A glutamate on a strand of Rof, a transcriptional antiterminator from Xanthomonadaceae, offered an antibody Fv both a charged side chain and a backbone available for hydrogen bonding. All structures here were generated by a model, and the effects on binding were predicted from them, not measured.

Target: MRTEHEYRPISCDFHDLLEASATQRRTAQFEVRDADGELRTLSARITDIQTRDDGEYALLDRDEEVRLDRIVSIDGARQSDYPD

Starting Fv: VH: QVQLVESGGGVVRPGRSLRLSCAASGFTVSSYVMNWVRQAPGKGLEWVAYIRINGNSKYYRDSVKGRFTISRDDSKNTLYLQMNSLRTEDTAVYYCARQLKRLFFTSPSDNDSAVWGLGTTVTVSS VL: DIVMTQSPLSLSVTPGEPASISCRSSQSLVYSNGNNYLDWYLQKPGHSPQLLIYLASNRASGVPDRFSGSGSGTEYTLKISRVEAEDVGVYYCMQSVDDTHTFGQGTKLEIK

Predicted starting complex, target first:
Amino acid sequence: MRTEHEYRPISCDFHDLLEASATQRRTAQFEVRDADGELRTLSARITDIQTRDDGEYALLDRDEEVRLDRIVSIDGARQSDYPD
Amino acid sequence: QVQLVESGGGVVRPGRSLRLSCAASGFTVSSYVMNWVRQAPGKGLEWVAYIRINGNSKYYRDSVKGRFTISRDDSKNTLYLQMNSLRTEDTAVYYCARQLKRLFFTSPSDNDSAVWGLGTTVTVSS
Amino acid sequence: DIVMTQSPLSLSVTPGEPASISCRSSQSLVYSNGNNYLDWYLQKPGHSPQLLIYLASNRASGVPDRFSGSGSGTEYTLKISRVEAEDVGVYYCMQSVDDTHTFGQGTKLEIK
Repeated sequence: MRTEHEYRPISCDFHDLLEASATQRRTAQFEVRDADGELRTLSARITDIQTRDDGEYALLDRDEEVRLDRIVSIDGARQSDYPD
Repeated sequence: QVQLVESGGGVVRPGRSLRLSCAASGFTVSSYVMNWVRQAPGKGLEWVAYIRINGNSKYYRDSVKGRFTISRDDSKNTLYLQMNSLRTEDTAVYYCARQLKRLFFTSPSDNDSAVWGLGTTVTVSS
Repeated sequence: DIVMTQSPLSLSVTPGEPASISCRSSQSLVYSNGNNYLDWYLQKPGHSPQLLIYLASNRASGVPDRFSGSGSGTEYTLKISRVEAEDVGVYYCMQSVDDTHTFGQGTKLEIK
């Protein structure tokens, strides 16, 4: 079983950016940190944001999922720039 | 233990209907993309339909579109395939399949793996 | 629909030797996010299919490392570095790049 850190909720302001992107249904550019800590980039559209027992997830437009606390940036807006 | 159990297959004449059920245990059906896949006797695998995680998006192979309906009942944790206007070419073993959860940058855990049922047989003959 | 063509359709392999199965698609399986939406399945005799490889090159949980996938665009390959008796069955590629899914016709692997 792969070891993952416990989910850390993201700031409300950054969450609002992700919700806005999902509502607009537009393709966005993401930077995401993988399980090894490596920065990965992707171009994707958020189709839904779901809360589950183990965290919050963005559902993407090929049914891929990314946990919100692994998102480093969306369209250049960095999570680290949004205070809790 | 993740498990899928299909039921509702049988022998019917062309033009009739059948409803297949797929009871899921060990996971919540609405949290995964769910598929129906069929295999005619001695033939390869053929995708039939899937329903996306949000539950409102359903897709069908062209040859069944308008005749078959995929659905799920979250209160019963069960996937369905309603098959109307059956034809002899619909004869097959029908599998219920949970699609692997696509986590963008890591391998899914065993609990998120693809899972297939054992299948239920539908025979359409005159 | 996207047509998936496998070759060879049948393969007879001495245990311990490598095997290679190719899958070609009529359209690119690369989506705008950069992923290759090509999976490989094995159906052992008398069993339901099981996932081996997803997104062209990722091994599913529990799949031995002698299985590997590669390719991009319209051409993909499944390799078995050393075939074992338990590898007997029919191998299918499947695309999921668009709103429909399409399987290849299958490749039967036998031990000679």

Antibody residues are marked HC (heavy chain) or LC (light chain), and numbering runs sequentially along each chain, not by an antibody scheme.

That glutamate was target Glu65. In the starting design, its backbone paired with those of HC Arg102 and HC Phe104, while its side chain formed a salt bridge with HC Lys101. The light chain met target Asp61, Arg62 and Glu64. Each trial was made from and compared with the reference, the best design up to that point.

## Trial 1: LC Y37N

LC Y37N, in CDR-L1, was predicted to be damaging. The tyrosine had rested against target Arg62 and Glu64 and hydrogen-bonded to the latter. Asparagine was probably too short to do the same, but the variant could not be placed reliably, leaving its contacts unknown.

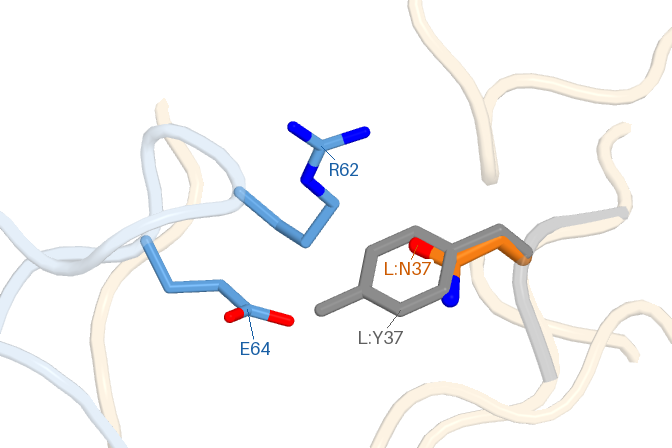
LC Y37N is overlaid on the earlier design's pose, with the old side chain gray, the new one orange, and target Arg62 and Glu64 blue. The close-ups each come from a single predicted structure, whose polar contacts are dashed; some don't hold up in repeat predictions, and the text doesn't count them.

## Trial 2: LC N33R

LC N33R, also in CDR-L1, came out level in the prediction and was not kept. Arginine replaced a hydrogen bond to target Glu64 with salt bridges to target Asp61 and Glu64, and bonded to the Asp61 backbone. LC Tyr37, however, lost its packing against target Arg62, which may have offset the gain.

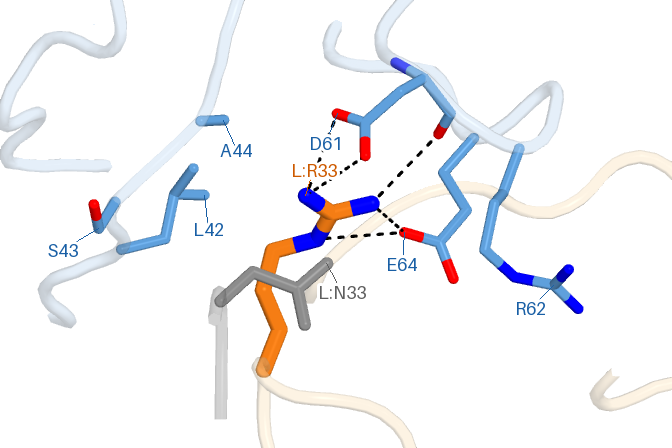
LC N33R is shown with target Asp61, Arg62 and Glu64.

## Trial 3: HC L103N

In CDR-H3, HC L103N was predicted to be tolerated, leaving the reference unchanged. Leucine had touched target Tyr57 and Glu65, whereas asparagine reached only Glu65, and the HC Lys101 salt bridge disappeared. Neither lost interaction seemed essential here.

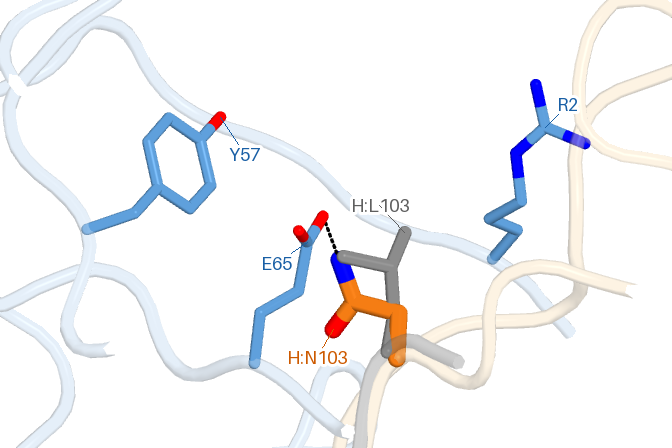
HC L103N appears beside target Tyr57 and Glu65.

## Trial 4: HC F105V

HC F105V, further along CDR-H3, made little predicted difference and was set aside. Valine preserved the ring's contacts with target Val32 and Asp34 but not Arg70, suggesting that a smaller nonpolar group sufficed.

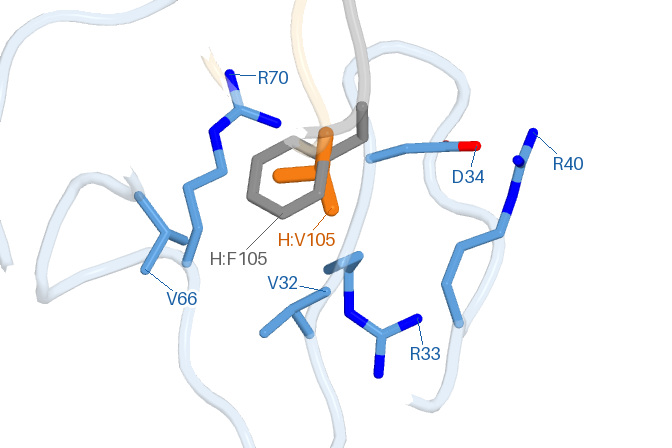
HC F105V is shown with target Val32, Asp34 and Arg70.

## Trial 5: HC R52K

The CDR-H2 change HC R52K came out even in the prediction, so arginine stayed. Lysine retained the packing and salt bridge with target Asp63, remained near the like-charged target Arg62, and added a hydrogen bond to the target Asp61 backbone. Either positive side chain apparently served.

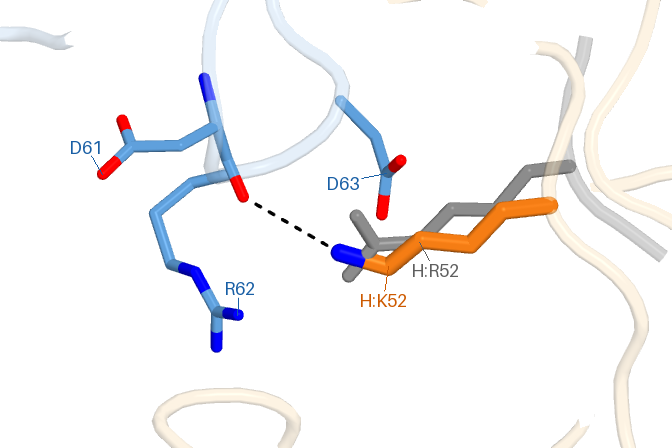
HC R52K appears with target Asp61, Arg62 and Asp63.

## Trial 6: HC F104L

HC F104L, in CDR-H3, came out far ahead in the prediction and became the reference. Phenylalanine had leaned on target Leu42; leucine lay against target Glu64 and preserved the backbone pairing with target Glu65. A smaller, branched hydrophobic side chain may have fitted better beside the strand, although the contacts alone did not explain so large a gain.

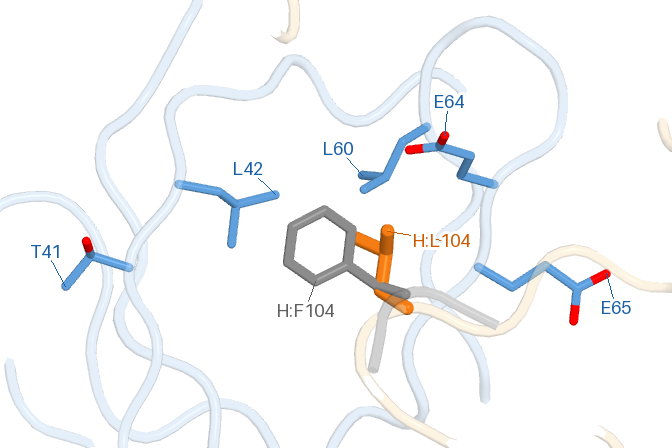
HC F104L is shown with target Leu42, Glu64 and Glu65.

## Trial 7: HC L104H

At the same position, HC L104H was predicted to be severely damaging. Histidine touched target Glu65 but lost the backbone bond to it and the packing against target Glu64. HC Leu103 also left target Tyr57 and Glu65, and LC Asn33 lost its hydrogen bond. A polar ring seemed to unsettle the loop's pairing with the strand.

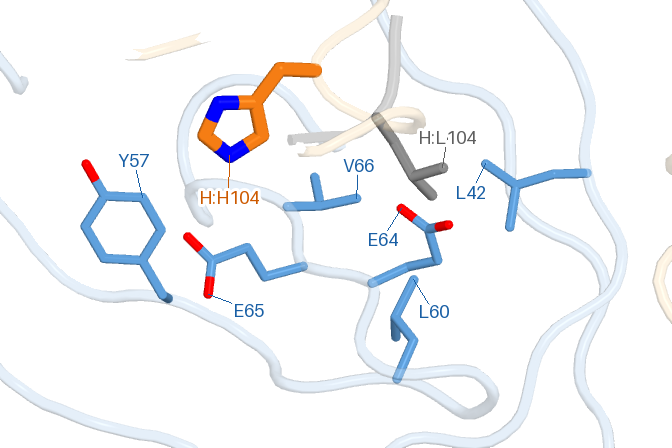
HC L104H appears among target Leu42, Glu64, Glu65 and Val66.

## Trial 8: HC R102K

HC R102K, in CDR-H3, came out behind in the prediction. Lysine maintained the contacts with target Glu64 and Glu65 but lacked arginine's hydrogen bond to the target Arg62 backbone. New hydrogen bonds formed from CDR-H2, while LC Asn35 lost its bond to target Glu64 and LC Asp99 its salt bridge to target Arg62. Arginine's broad guanidinium group probably supplied more than charge.

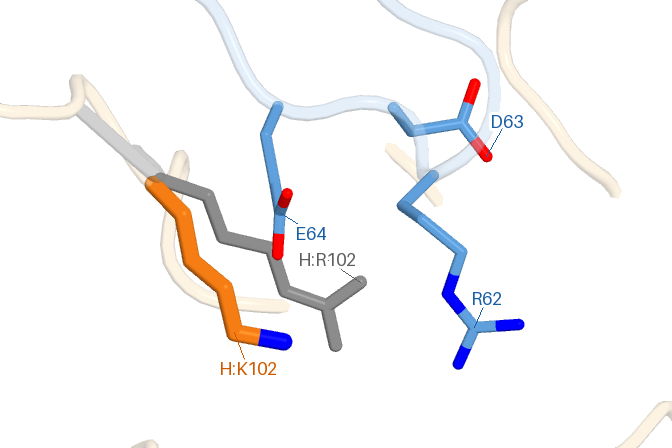
HC R102K is shown with target Arg62, Asp63 and Glu64.

## Trial 9: HC S31E

In CDR-H1, HC S31E was predicted to be advantageous and was carried forward. Serine had made no consistent contact, whereas glutamate lay against target Arg52. No salt bridge appeared despite the opposite charges, so added reach was a plausible explanation.

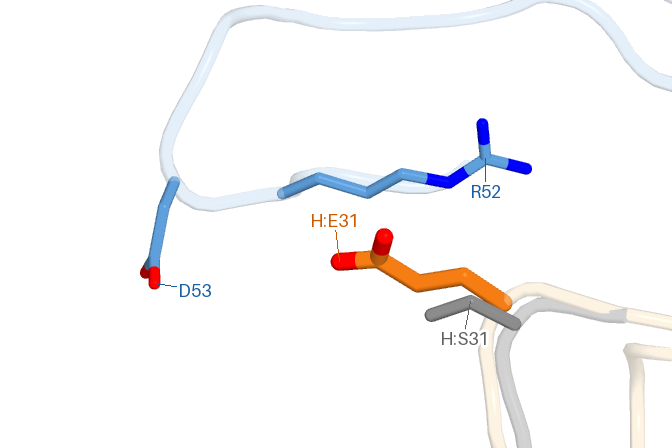
HC S31E appears beside target Arg52 and Asp53.

## Trial 10: HC L104K

HC L104K fell far behind in the prediction. In the current reference, this CDR-H3 leucine nestled among target Leu42, Glu64, Glu65 and Val66. With lysine the antibody shifted: the residue's backbone bonded to target Ala35 instead of Glu65, and HC Arg102 lost its bonds to the target Arg62 and Glu65 backbones. The partly hydrophobic patch probably accommodated a charge poorly.

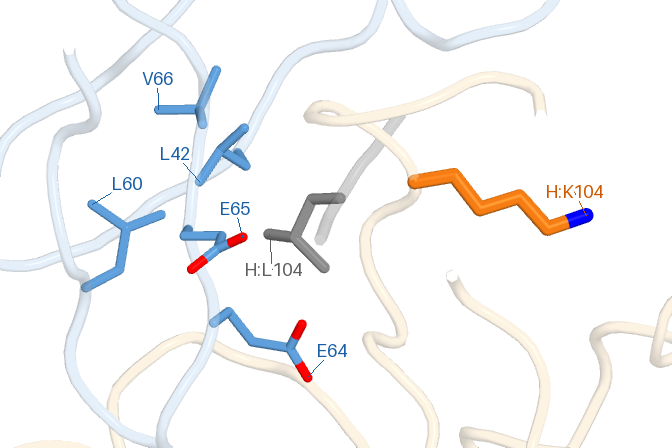
HC L104K is shown among target Leu42, Glu64, Glu65 and Val66.

## Trial 11: HC V33Y

HC V33Y, in CDR-H1, was predicted to be strongly damaging. Like valine, tyrosine touched target Asp63, and it added a hydrogen bond there. HC Gln99 and LC Ser96 also gained bonds, but HC Arg102 lost its link to the target Arg62 backbone. The bulky ring may have crowded its neighbours, outweighing the new bonds.

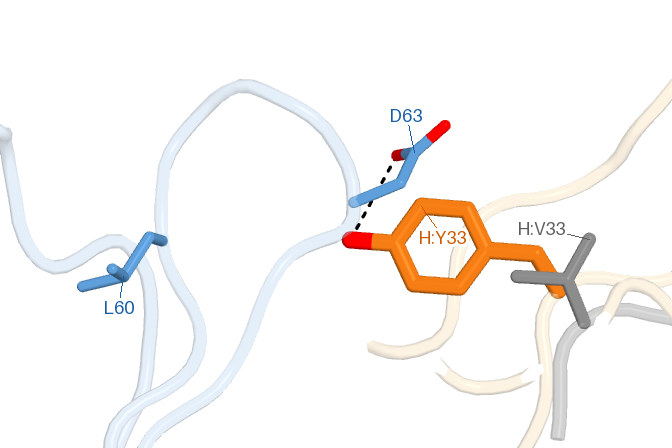
HC V33Y appears with target Leu60 and Asp63.

## Trial 12: HC S107P

The CDR-H3 change HC S107P came out ahead in the prediction and joined the reference. Both serine and proline merely grazed target Ala35. Nearby, HC Leu104 gained contact with target Val32, and HC Thr106 with target Ala35, while HC Leu103 left target Tyr57, and HC Leu104 and LC Asn33 left target Glu64. Proline restricts the backbone, so it may have acted by shaping the loop.

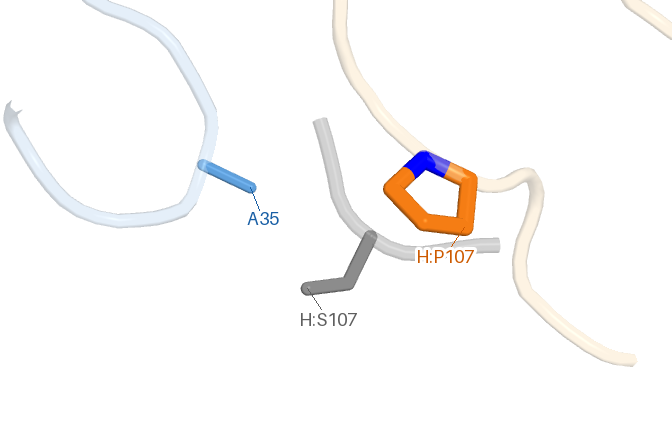
HC S107P is shown beside target Ala35.

## Trial 13: LC D98M

LC D98M, in CDR-L3, was predicted to be tolerated and was not adopted. Both residues hydrogen-bonded to target Arg62 through their own backbone, which probably explained why the side chain mattered little.

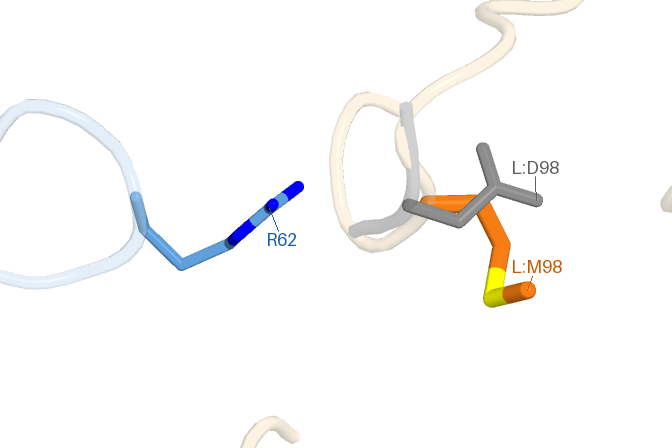
LC D98M appears beside target Arg62.

## Trial 14: HC V33Y

HC V33Y, now on the proline-containing reference, again came out far behind in the prediction. Tyrosine still touched target Asp63, this time without a hydrogen bond. HC Arg52, HC Leu103 and HC Thr106 lost their packing against target Asp63, Glu65 and Ala35, respectively. Disruption in both backgrounds suggested limited room here.

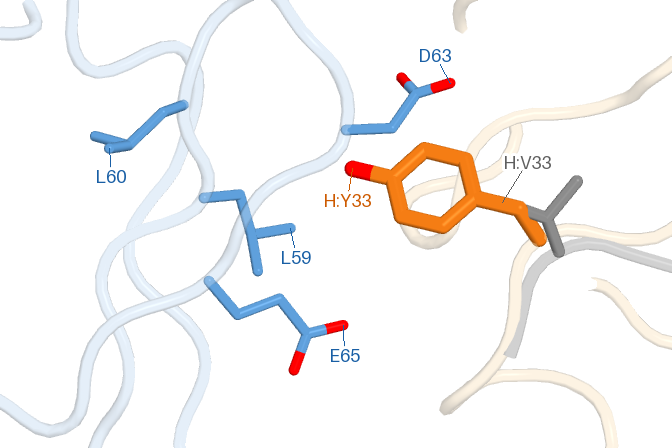
HC V33Y is shown with target Leu59, Leu60, Asp63 and Glu65.

## Trial 15: HC K101R

HC K101R, in CDR-H3, left the prediction about the same, and lysine remained. Arginine kept the salt bridge to target Glu65 but moved its packing from there to target Arg52. HC Glu31 exchanged its packing against that arginine for a salt bridge, while HC Leu104 left target Val32. The rearrangements apparently balanced out.

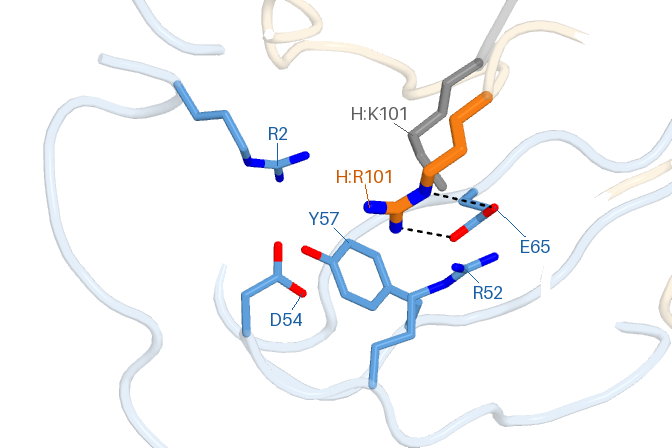
HC K101R appears with target Arg52, Tyr57 and Glu65.

## Trial 16: HC I53L

In CDR-H2, HC I53L was predicted to be tolerated, without displacing the reference. Both isomers rested on target Leu59, a hydrophobic contact that seemed indifferent to their branching.

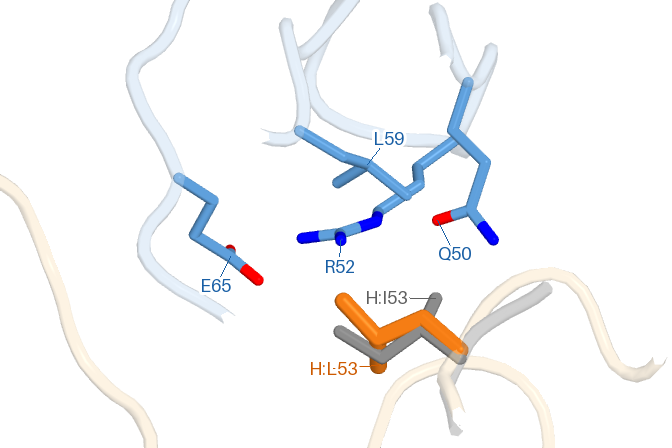
HC I53L is shown with target Gln50, Arg52 and Leu59.

## Trial 17: HC E31Q

HC E31Q came out level in the prediction, so glutamate stayed in CDR-H1. Glutamine also lay against target Arg52, although the HC Ser30 backbone lost its bond to target Gln50. This supported the inference that length mattered more than charge.

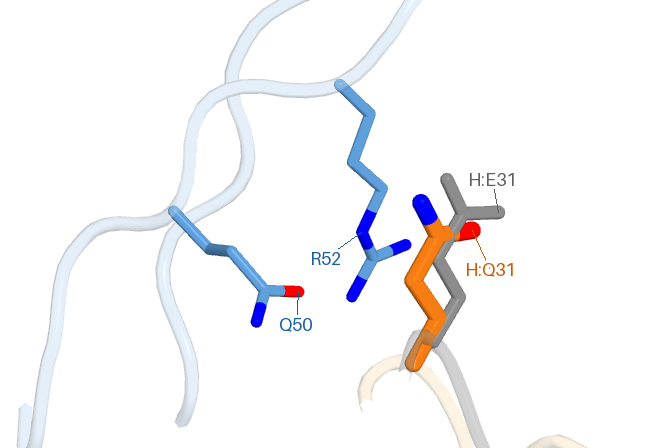
HC E31Q appears beside target Gln50 and Arg52.

## The overall best

The best design carried HC S31E/F104L/S107P with the light chain unchanged, and it came out far ahead of the start in the prediction.

Final Fv: VH: QVQLVESGGGVVRPGRSLRLSCAASGFTVSEYVMNWVRQAPGKGLEWVAYIRINGNSKYYRDSVKGRFTISRDDSKNTLYLQMNSLRTEDTAVYYCARQLKRLLFTPPSDNDSAVWGLGTTVTVSS VL: DIVMTQSPLSLSVTPGEPASISCRSSQSLVYSNGNNYLDWYLQKPGHSPQLLIYLASNRASGVPDRFSGSGSGTEYTLKISRVEAEDVGVYYCMQSVDDTHTFGQGTKLEIK

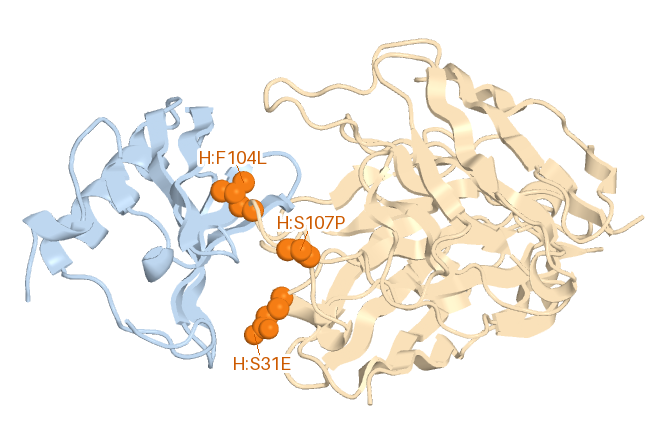
The whole final complex is shown with the target pale blue, the binder pale orange and the side chains of HC S31E/F104L/S107P as orange spheres.

The predictions favored a CDR-H3 paired with the target Glu65 backbone through HC 102 and HC 104. They preferred arginine at HC 102 and leucine at HC 104, the latter ending among target Val32, Leu42 and Val66. They also favored proline at HC 107, a side chain at HC 31 long enough to reach target Arg52, and tyrosine over asparagine at LC 37. Either arginine or lysine suited HC 52, opposite target Asp63, and either isoleucine or leucine suited HC 53, against target Leu59. The choices to avoid most, by these predictions, were a ring or a positive charge at HC 104 and a bulky tyrosine in place of HC Val33.